The target is a bacterial carboxymuconolactone decarboxylase. Its site is a mostly helical surface with adjoining loops, and the binder is a 66-residue minibinder. Nothing here is measured: all structures and outcomes are predictions.

Target sequence: MTDFQTHTINSAPEASKPQLEHSQKTYGFVPNLHAAMAESPALLEAYRTIAGIFDTKTNLNATERQIIAMTNNRLNGCEYCMAAHTSIMQSLKVPADVIESLRTGTPIADPKLEALRVFAEKVNVQRGWMEDGDIEAVLAVGYTNATVFEVIVGTAYKVLSNYTNHIAETPLDDAFSKNEWHAEA

Starting binder: NDFYDYVDEKDMTYEEAAELLLELVAEWAADPDNAGLDDEDRFLRIIYLQDGLLKYIEERDAARAQ

A model of the two together, with the target as the first chain:
Amino acid sequence: MTDFQTHTINSAPEASKPQLEHSQKTYGFVPNLHAAMAESPALLEAYRTIAGIFDTKTNLNATERQIIAMTNNRLNGCEYCMAAHTSIMQSLKVPADVIESLRTGTPIADPKLEALRVFAEKVNVQRGWMEDGDIEAVLAVGYTNATVFEVIVGTAYKVLSNYTNHIAETPLDDAFSKNEWHAEA
Amino acid sequence: NDFYDYVDEKDMTYEEAAELLLELVAEWAADPDNAGLDDEDRFLRIIYLQDGLLKYIEERDAARAQ
Repeated sequence: MTDFQTHTINSAPEASKPQLEHSQKTYGFVPNLHAAMAESPALLEAYRTIAGIFDTKTNLNATERQIIAMTNNRLNGCEYCMAAHTSIMQSLKVPADVIESLRTGTPIADPKLEALRVFAEKVNVQRGWMEDGDIEAVLAVGYTNATVFEVIVGTAYKVLSNYTNHIAETPLDDAFSKNEWHAEA
Repeated sequence: NDFYDYVDEKDMTYEEAAELLLELVAEWAADPDNAGLDDEDRFLRIIYLQDGLLKYIEERDAARAQ
């Protein structure tokens, strides 16, 4: 049986240490996700790079980025990321009803945000194939062609974390523990 | 630390102190020395600091209830 380690800075591959040191310095702790990814410096770097691109270089606001991330977290069944991103959304002061909609997959009341949620779901479930009307629906509420592609960035971003957590069985950090989420059996 | 001292001096609840903490992290993130930070960097720091604040205030309030 193969166990995947949640590394410490000391146990990690040398090429991963700088990022884990950054996490410790910047956050005050090393998230178990970063600690697990550290087994592959390439995976850790890819994840942090795409997270940075998604967060700082798209035309999405923080709520919209969380809608895309949470839609993928739920559909991919990642309990770790569902809990972590719930904690992030609470810190952002995202309305509790929006958070609940994202955790349960039920419609968001705001029609523009709901159209984004539905589009992100379709990109995930249909694996990028589009049916008639799919793109038109997200454009009709005021999003753009750039938004359509930025959902892809978010989809890839969450594949990196969600699949890591599936394979590594990443333990949930205490900081996220009040927001546990379990996929339906 | 200066933040917890202020929280005690003003007798702040967790909710009041957590709102102030969000403002302080926003100032920290706006500092040019921190220009390379992304949203994950900022939010994980906020979550960590808020968790520490909650534990601090719970201990304070438990002590005051003695």

Each variant is built on the best design so far, called the reference. The starting binder, the first reference, cannot be placed reliably on the target.

Judged against the reference, p.Asp38Phe with p.Leu44Ile confers diminished predicted binding. The first puts an aromatic ring in place of a loop acid, and the second moves a side-chain branch closer to the backbone of helix 3. Neither design has a dependable pose, so contacts cannot explain the decline.

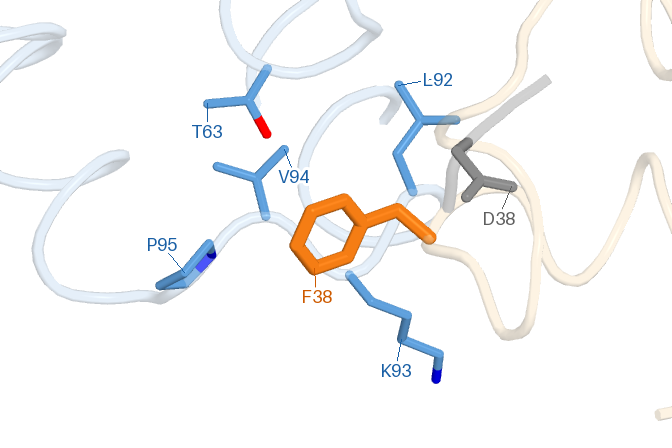
The p.Asp38Phe substitution near target Thr63, Leu92, Lys93, Val94 and Pro95, with the old binder laid onto the new pose (old side chain gray, new orange, target residues blue). Each close-up shows one of several predicted models, with close polar atoms joined by dashes; the discussion ignores those that don't recur across predictions.

Introduce p.Leu37Ser and you get a decline in predicted binding. A hydrophobic loop residue becomes small and polar, but the binder's placement remains uncertain, and so does the cause.

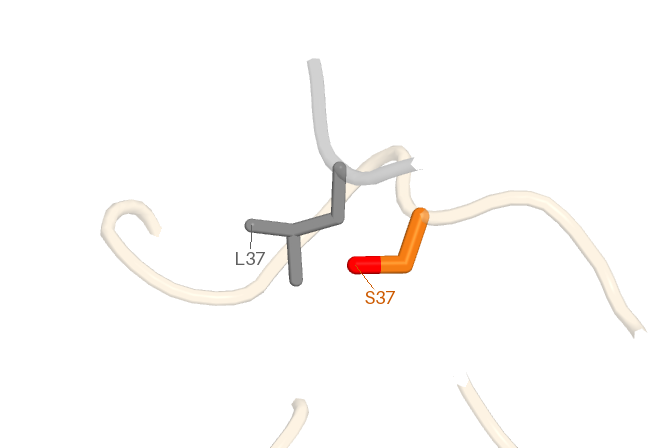
The p.Leu37Ser substitution, with the old binder laid onto the new pose and no target residue close enough to draw.

Given p.Asp51His, modelled binding rises. The binder now takes a defined position, with His51 in helix 3 hydrogen-bonding to target Asp174 and resting against it and Ala175. The old aspartate would plausibly have been repelled by that acid. This variant becomes the reference.

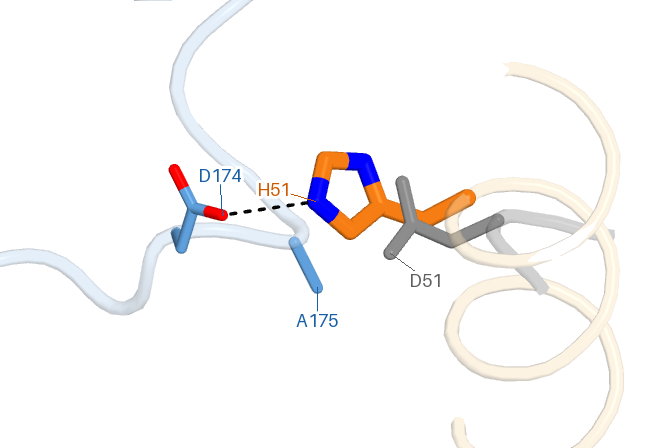
The p.Asp51His substitution beside target Asp174 and Ala175.

With p.Asp38Val, p.Glu40His, p.Ile47His and p.Tyr48Thr, the prediction is a far poorer binder, with no reliable pose. In the reference, binder Asp38 and Glu40 form salt bridges with target Arg48. Binder Ile47 sits against target Ser87, Ile88, Ala175 and Phe176, and binder Tyr48 against target Gly28 and Phe29. Charge pairing and hydrophobic packing change together, so no one substitution can be blamed.

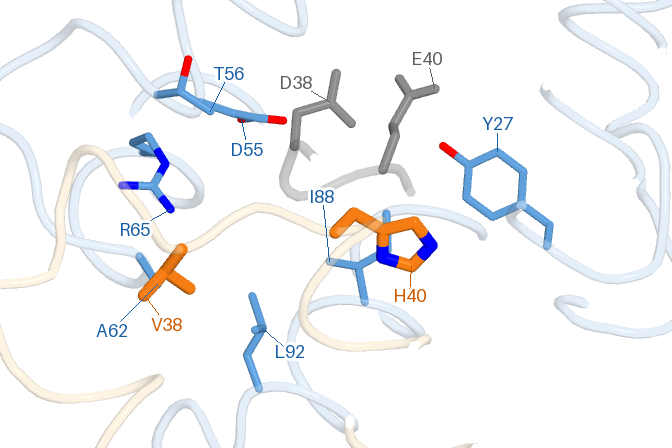
The p.Glu40His and p.Asp38Val substitutions amid target residues including Tyr27, Asp55, Arg65 and Ile88.

The p.Asp41Thr variant is predicted to be a much weaker binder than the reference. Binder Asp41, in helix 3, hydrogen-bonds to target His22 and Tyr27 and pairs with target Arg48; with threonine, the pose becomes uncertain. Threonine is uncharged, and its branched side chain suits helices poorly. Either property could matter in this background.

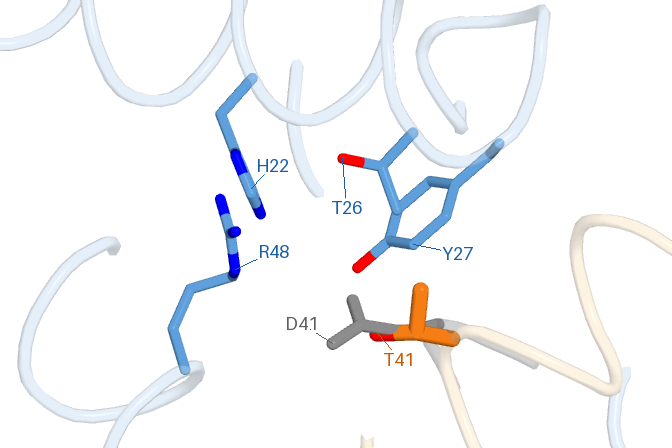
The p.Asp41Thr substitution with target His22, Thr26, Tyr27 and Arg48.

Against the reference, p.Glu19Ala, p.Glu40Leu, p.Leu44Tyr and p.Ile46Gln confer greatly diminished computed binding and leave the pose unresolved. Beforehand, binder Glu19 in helix 2 pairs with target Lys93, and binder Glu40 with target Arg48. Binder Leu44 nestles among target Tyr27, Phe29 and Phe176, while binder Ile46 only grazes target Ser91. Lost charges or crowding by the new tyrosine might contribute.

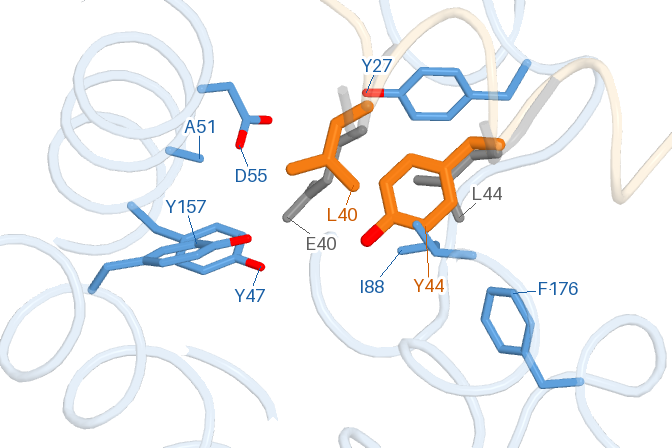
The p.Glu40Leu and p.Leu44Tyr substitutions amid target residues including Tyr27, Tyr47, Tyr157 and Phe176.

Introduce p.Glu19Gln and p.Glu40Leu and the result is a steep decline in predicted binding, again without a trustworthy pose. Both salt-bridging charges go, and leucine cannot replace the hydrogen bonds from binder Glu40 to target His34, Tyr47 and Tyr157. Suspicion falls on p.Glu40Leu, shared with the previous variant, but both variants also remove binder Glu19.

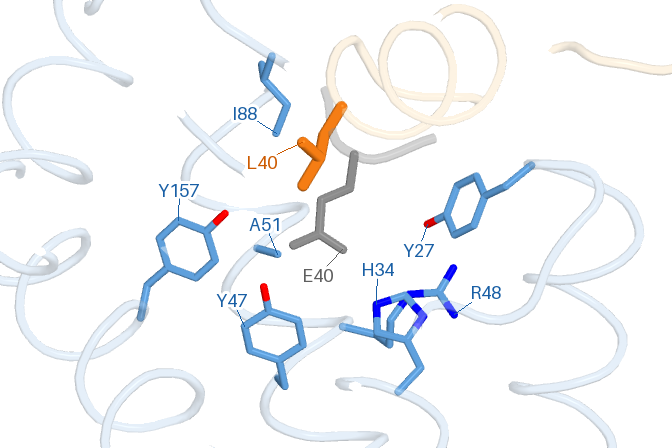
The p.Glu40Leu substitution amid target residues including His34, Tyr47, Arg48 and Tyr157.

Given p.Leu22Arg and p.Phe43Met, predicted binding rises sharply. In helix 2, binder Leu22 merely brushes target Lys93, whereas Arg22 hydrogen-bonds to target Ser91, including its backbone, despite the lysine's nearby positive charge. In helix 3, flexible Met43 keeps the phenylalanine's contacts with target Ile88 and Leu92 and adds Ser91. Binder Leu44 and Ile47 also gain contacts on this target helix, while binder Asp38 loses its salt bridge. A closer fit along that helix may explain the gain, though the two contributions cannot be separated. Both substitutions enter the reference.

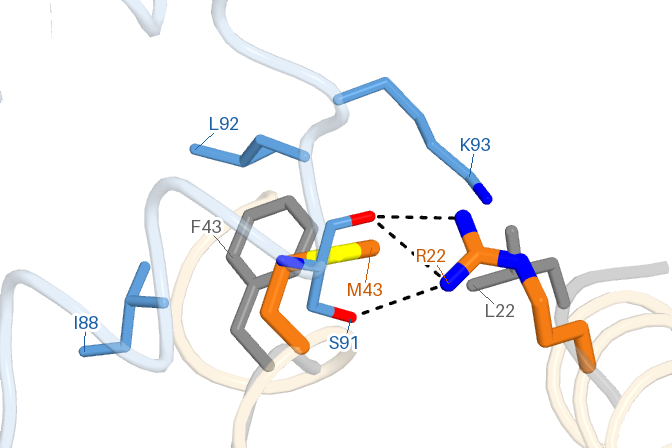
The p.Phe43Met and p.Leu22Arg substitutions with target Ile88, Ser91, Leu92 and Lys93.

With p.Leu37Tyr, p.Asp38Ile, p.Leu44Ile and p.Tyr48Met, a far poorer binder is expected, and its placement is unclear. The loop gains bulk where it met target Thr26 and Asp55. Isoleucine reshapes a side chain that fitted against target Tyr27, Ile88 and Phe176. Methionine lacks the ring and hydroxyl of binder Tyr48, which lay against target Phe29 and its neighbours and hydrogen-bonded to target Asp173. Any of these could contribute.

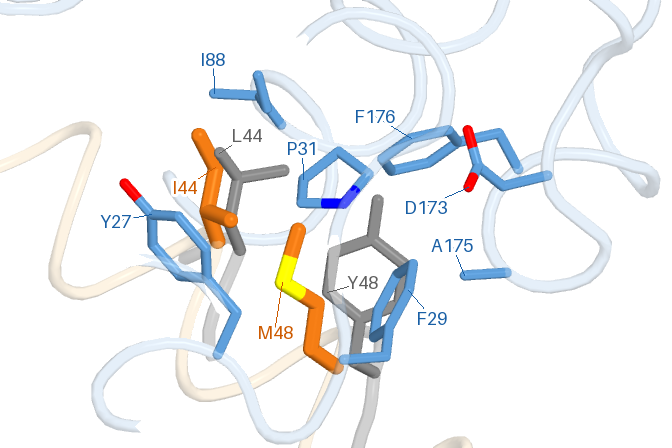
The p.Tyr48Met and p.Leu44Ile substitutions amid target residues including Tyr27, Phe29, Asp173 and Phe176.

The p.Asp38Lys variant is modelled as a weaker binder than the reference. Binder Asp38 lies near the like-charged target Asp55, so reversing its charge looks attractive. Yet lysine touches target Gly52, Asp55 and Thr56 without forming a salt bridge. These contacts leave the decline unexplained.

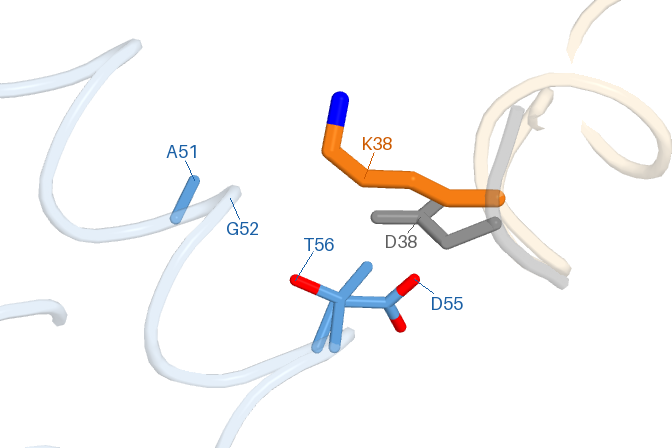
The p.Asp38Lys substitution with target Ala51, Gly52, Asp55 and Thr56.

Judged against the reference, p.Trp28Gly, p.Asp38Tyr, p.Asp41Leu and p.Leu44Phe confer greatly diminished predicted binding. Glycine gives up light contact with target Lys25 and Thr26 and may destabilize helix 2, while leucine loses the hydrogen bond to target Tyr27. Binder Tyr38 adds packing against target Ala51 and Gly52, and binder Phe44 against target Pro31, but binder Arg22 loses a hydrogen bond to target Ser91. Extra packing need not mean a better fit.

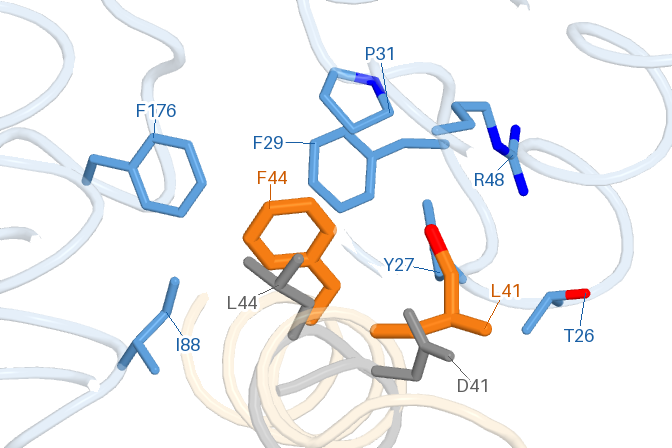
The p.Leu44Phe and p.Asp41Leu substitutions amid target residues including Thr26, Tyr27, Pro31 and Phe176.

Introduce p.Asn34Glu, p.Asp38Val, p.Glu40Asn and p.Tyr48Lys and you get a large decline in computed binding, with no settled pose. Binder Asn34, in the loop, only skims target Lys25. The other substitutions remove two acids near target Asp55, one hydrogen-bonded to target Tyr157, and put a charge where tyrosine covered a largely nonpolar patch. Their separate costs are unknown.

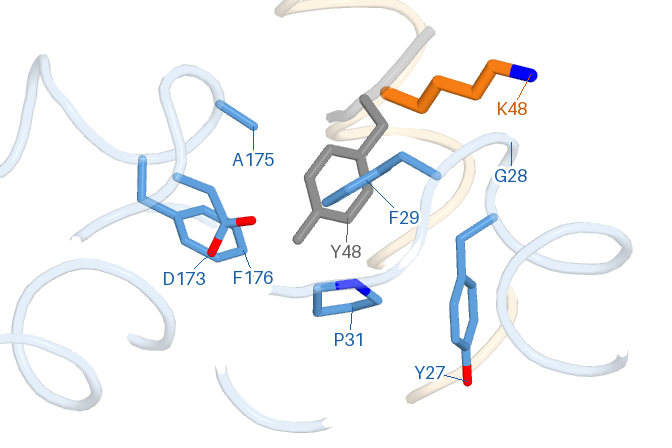
The p.Tyr48Lys substitution amid target residues including Tyr27, Phe29, Pro31 and Phe176.

Given p.Asp33Glu, predicted binding stays about level. This loop position keeps its charge and makes no lasting target contact with either side chain, which probably explains its indifference. The reference keeps Asp33.

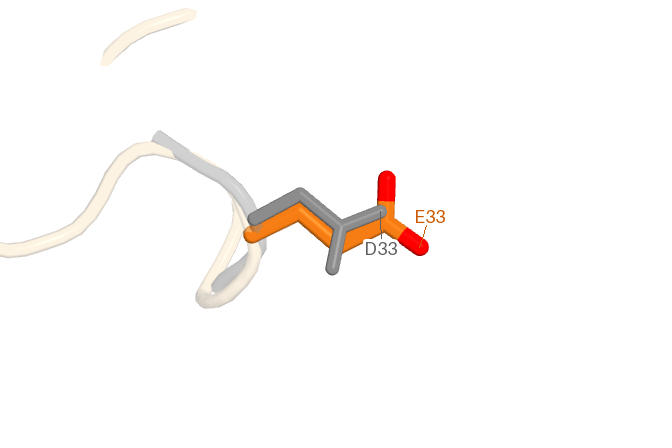
The p.Asp33Glu substitution, with no target residue close enough to draw.

With p.Asp2Thr, p.Trp28Tyr, p.Asp39Glu and p.Asp41Thr, the prediction is a poorer binder than the reference. Neither Thr2 in binder helix 1 nor Tyr28 in helix 2 engages the target steadily. Binder Glu39 preserves the salt bridge to target Arg65 and adds contact with target Leu92. However, binder Thr41 lacks the hydrogen bond to target Tyr27, and binder Tyr48 loses some packing and its bond to target Asp173. In this combination, the losses may go uncompensated.

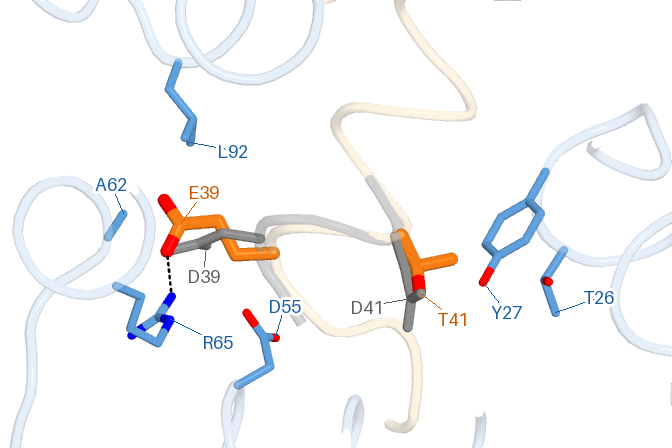
The p.Asp39Glu and p.Asp41Thr substitutions amid target residues including Thr26, Tyr27, Arg65 and Leu92.

The variant carrying p.Asp38Ser, p.Asp41Ala, p.Tyr48Asn and p.His51Phe is predicted to be a stronger binder than the reference. Binder Ser38 touches target Asp55 without a charge clash, and binder Phe51 lies against target Asp174 and Ala175, as histidine did. Binder Ala41 only grazes target Thr26 and Tyr27, and binder Asn48 retains just the contact with target Phe29. Meanwhile, binder Glu40 trades its hydrogen bond to target Tyr157 for a salt bridge with target Arg65. Reduced repulsion, that new pairing and alanine's preference for helices may outweigh the lost contacts, but no substitution is isolated. All four are kept.

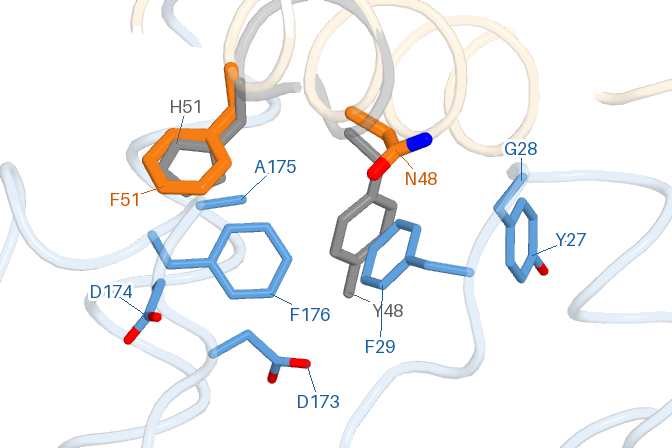
The p.Tyr48Asn and p.His51Phe substitutions amid target residues including Phe29, Asp174 and Ala175.

This last variant is the best overall, with a confidently modelled interface and far better predicted binding than the start. It carries p.Leu22Arg, p.Asp38Ser, p.Asp41Ala, p.Phe43Met, p.Tyr48Asn and p.Asp51Phe.

Final binder: NDFYDYVDEKDMTYEEAAELLRELVAEWAADPDNAGLSDEARMLRIINLQFGLLKYIEERDAARAQ

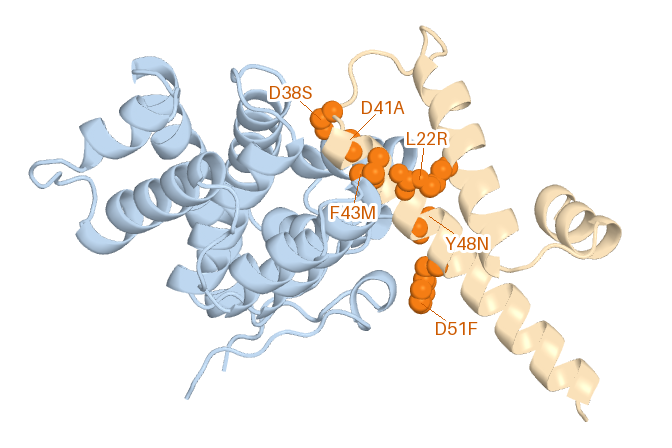
The final complex, with the target pale blue, the binder pale orange and side chains that differ from the start as orange spheres.

The predictions favor a binder whose helix 3 presents a hydrophobic face, Met43, Leu44 and Ile47, to target Tyr27, Ile88, Leu92 and Phe176. Polar contacts surround it: binder Arg22 reaches target Ser91, binder Arg45 bonds to the backbone of target Lys25 and Thr26, and acids at binder positions 39 and 40 pair with target Arg65. Binder position 51, facing target Asp174, does better with a ring than an acid. Modest, neutral side chains at binder positions 38, 41 and 48 are favored as serine, alanine and asparagine, though only as a set alongside Phe51.

The predictions argue against serine at binder position 37, lysine at 38 and threonine at 41, each tested alone. Replacing binder Glu40, Leu44 or Ile47 also looks risky, although that evidence comes entirely from combined substitutions.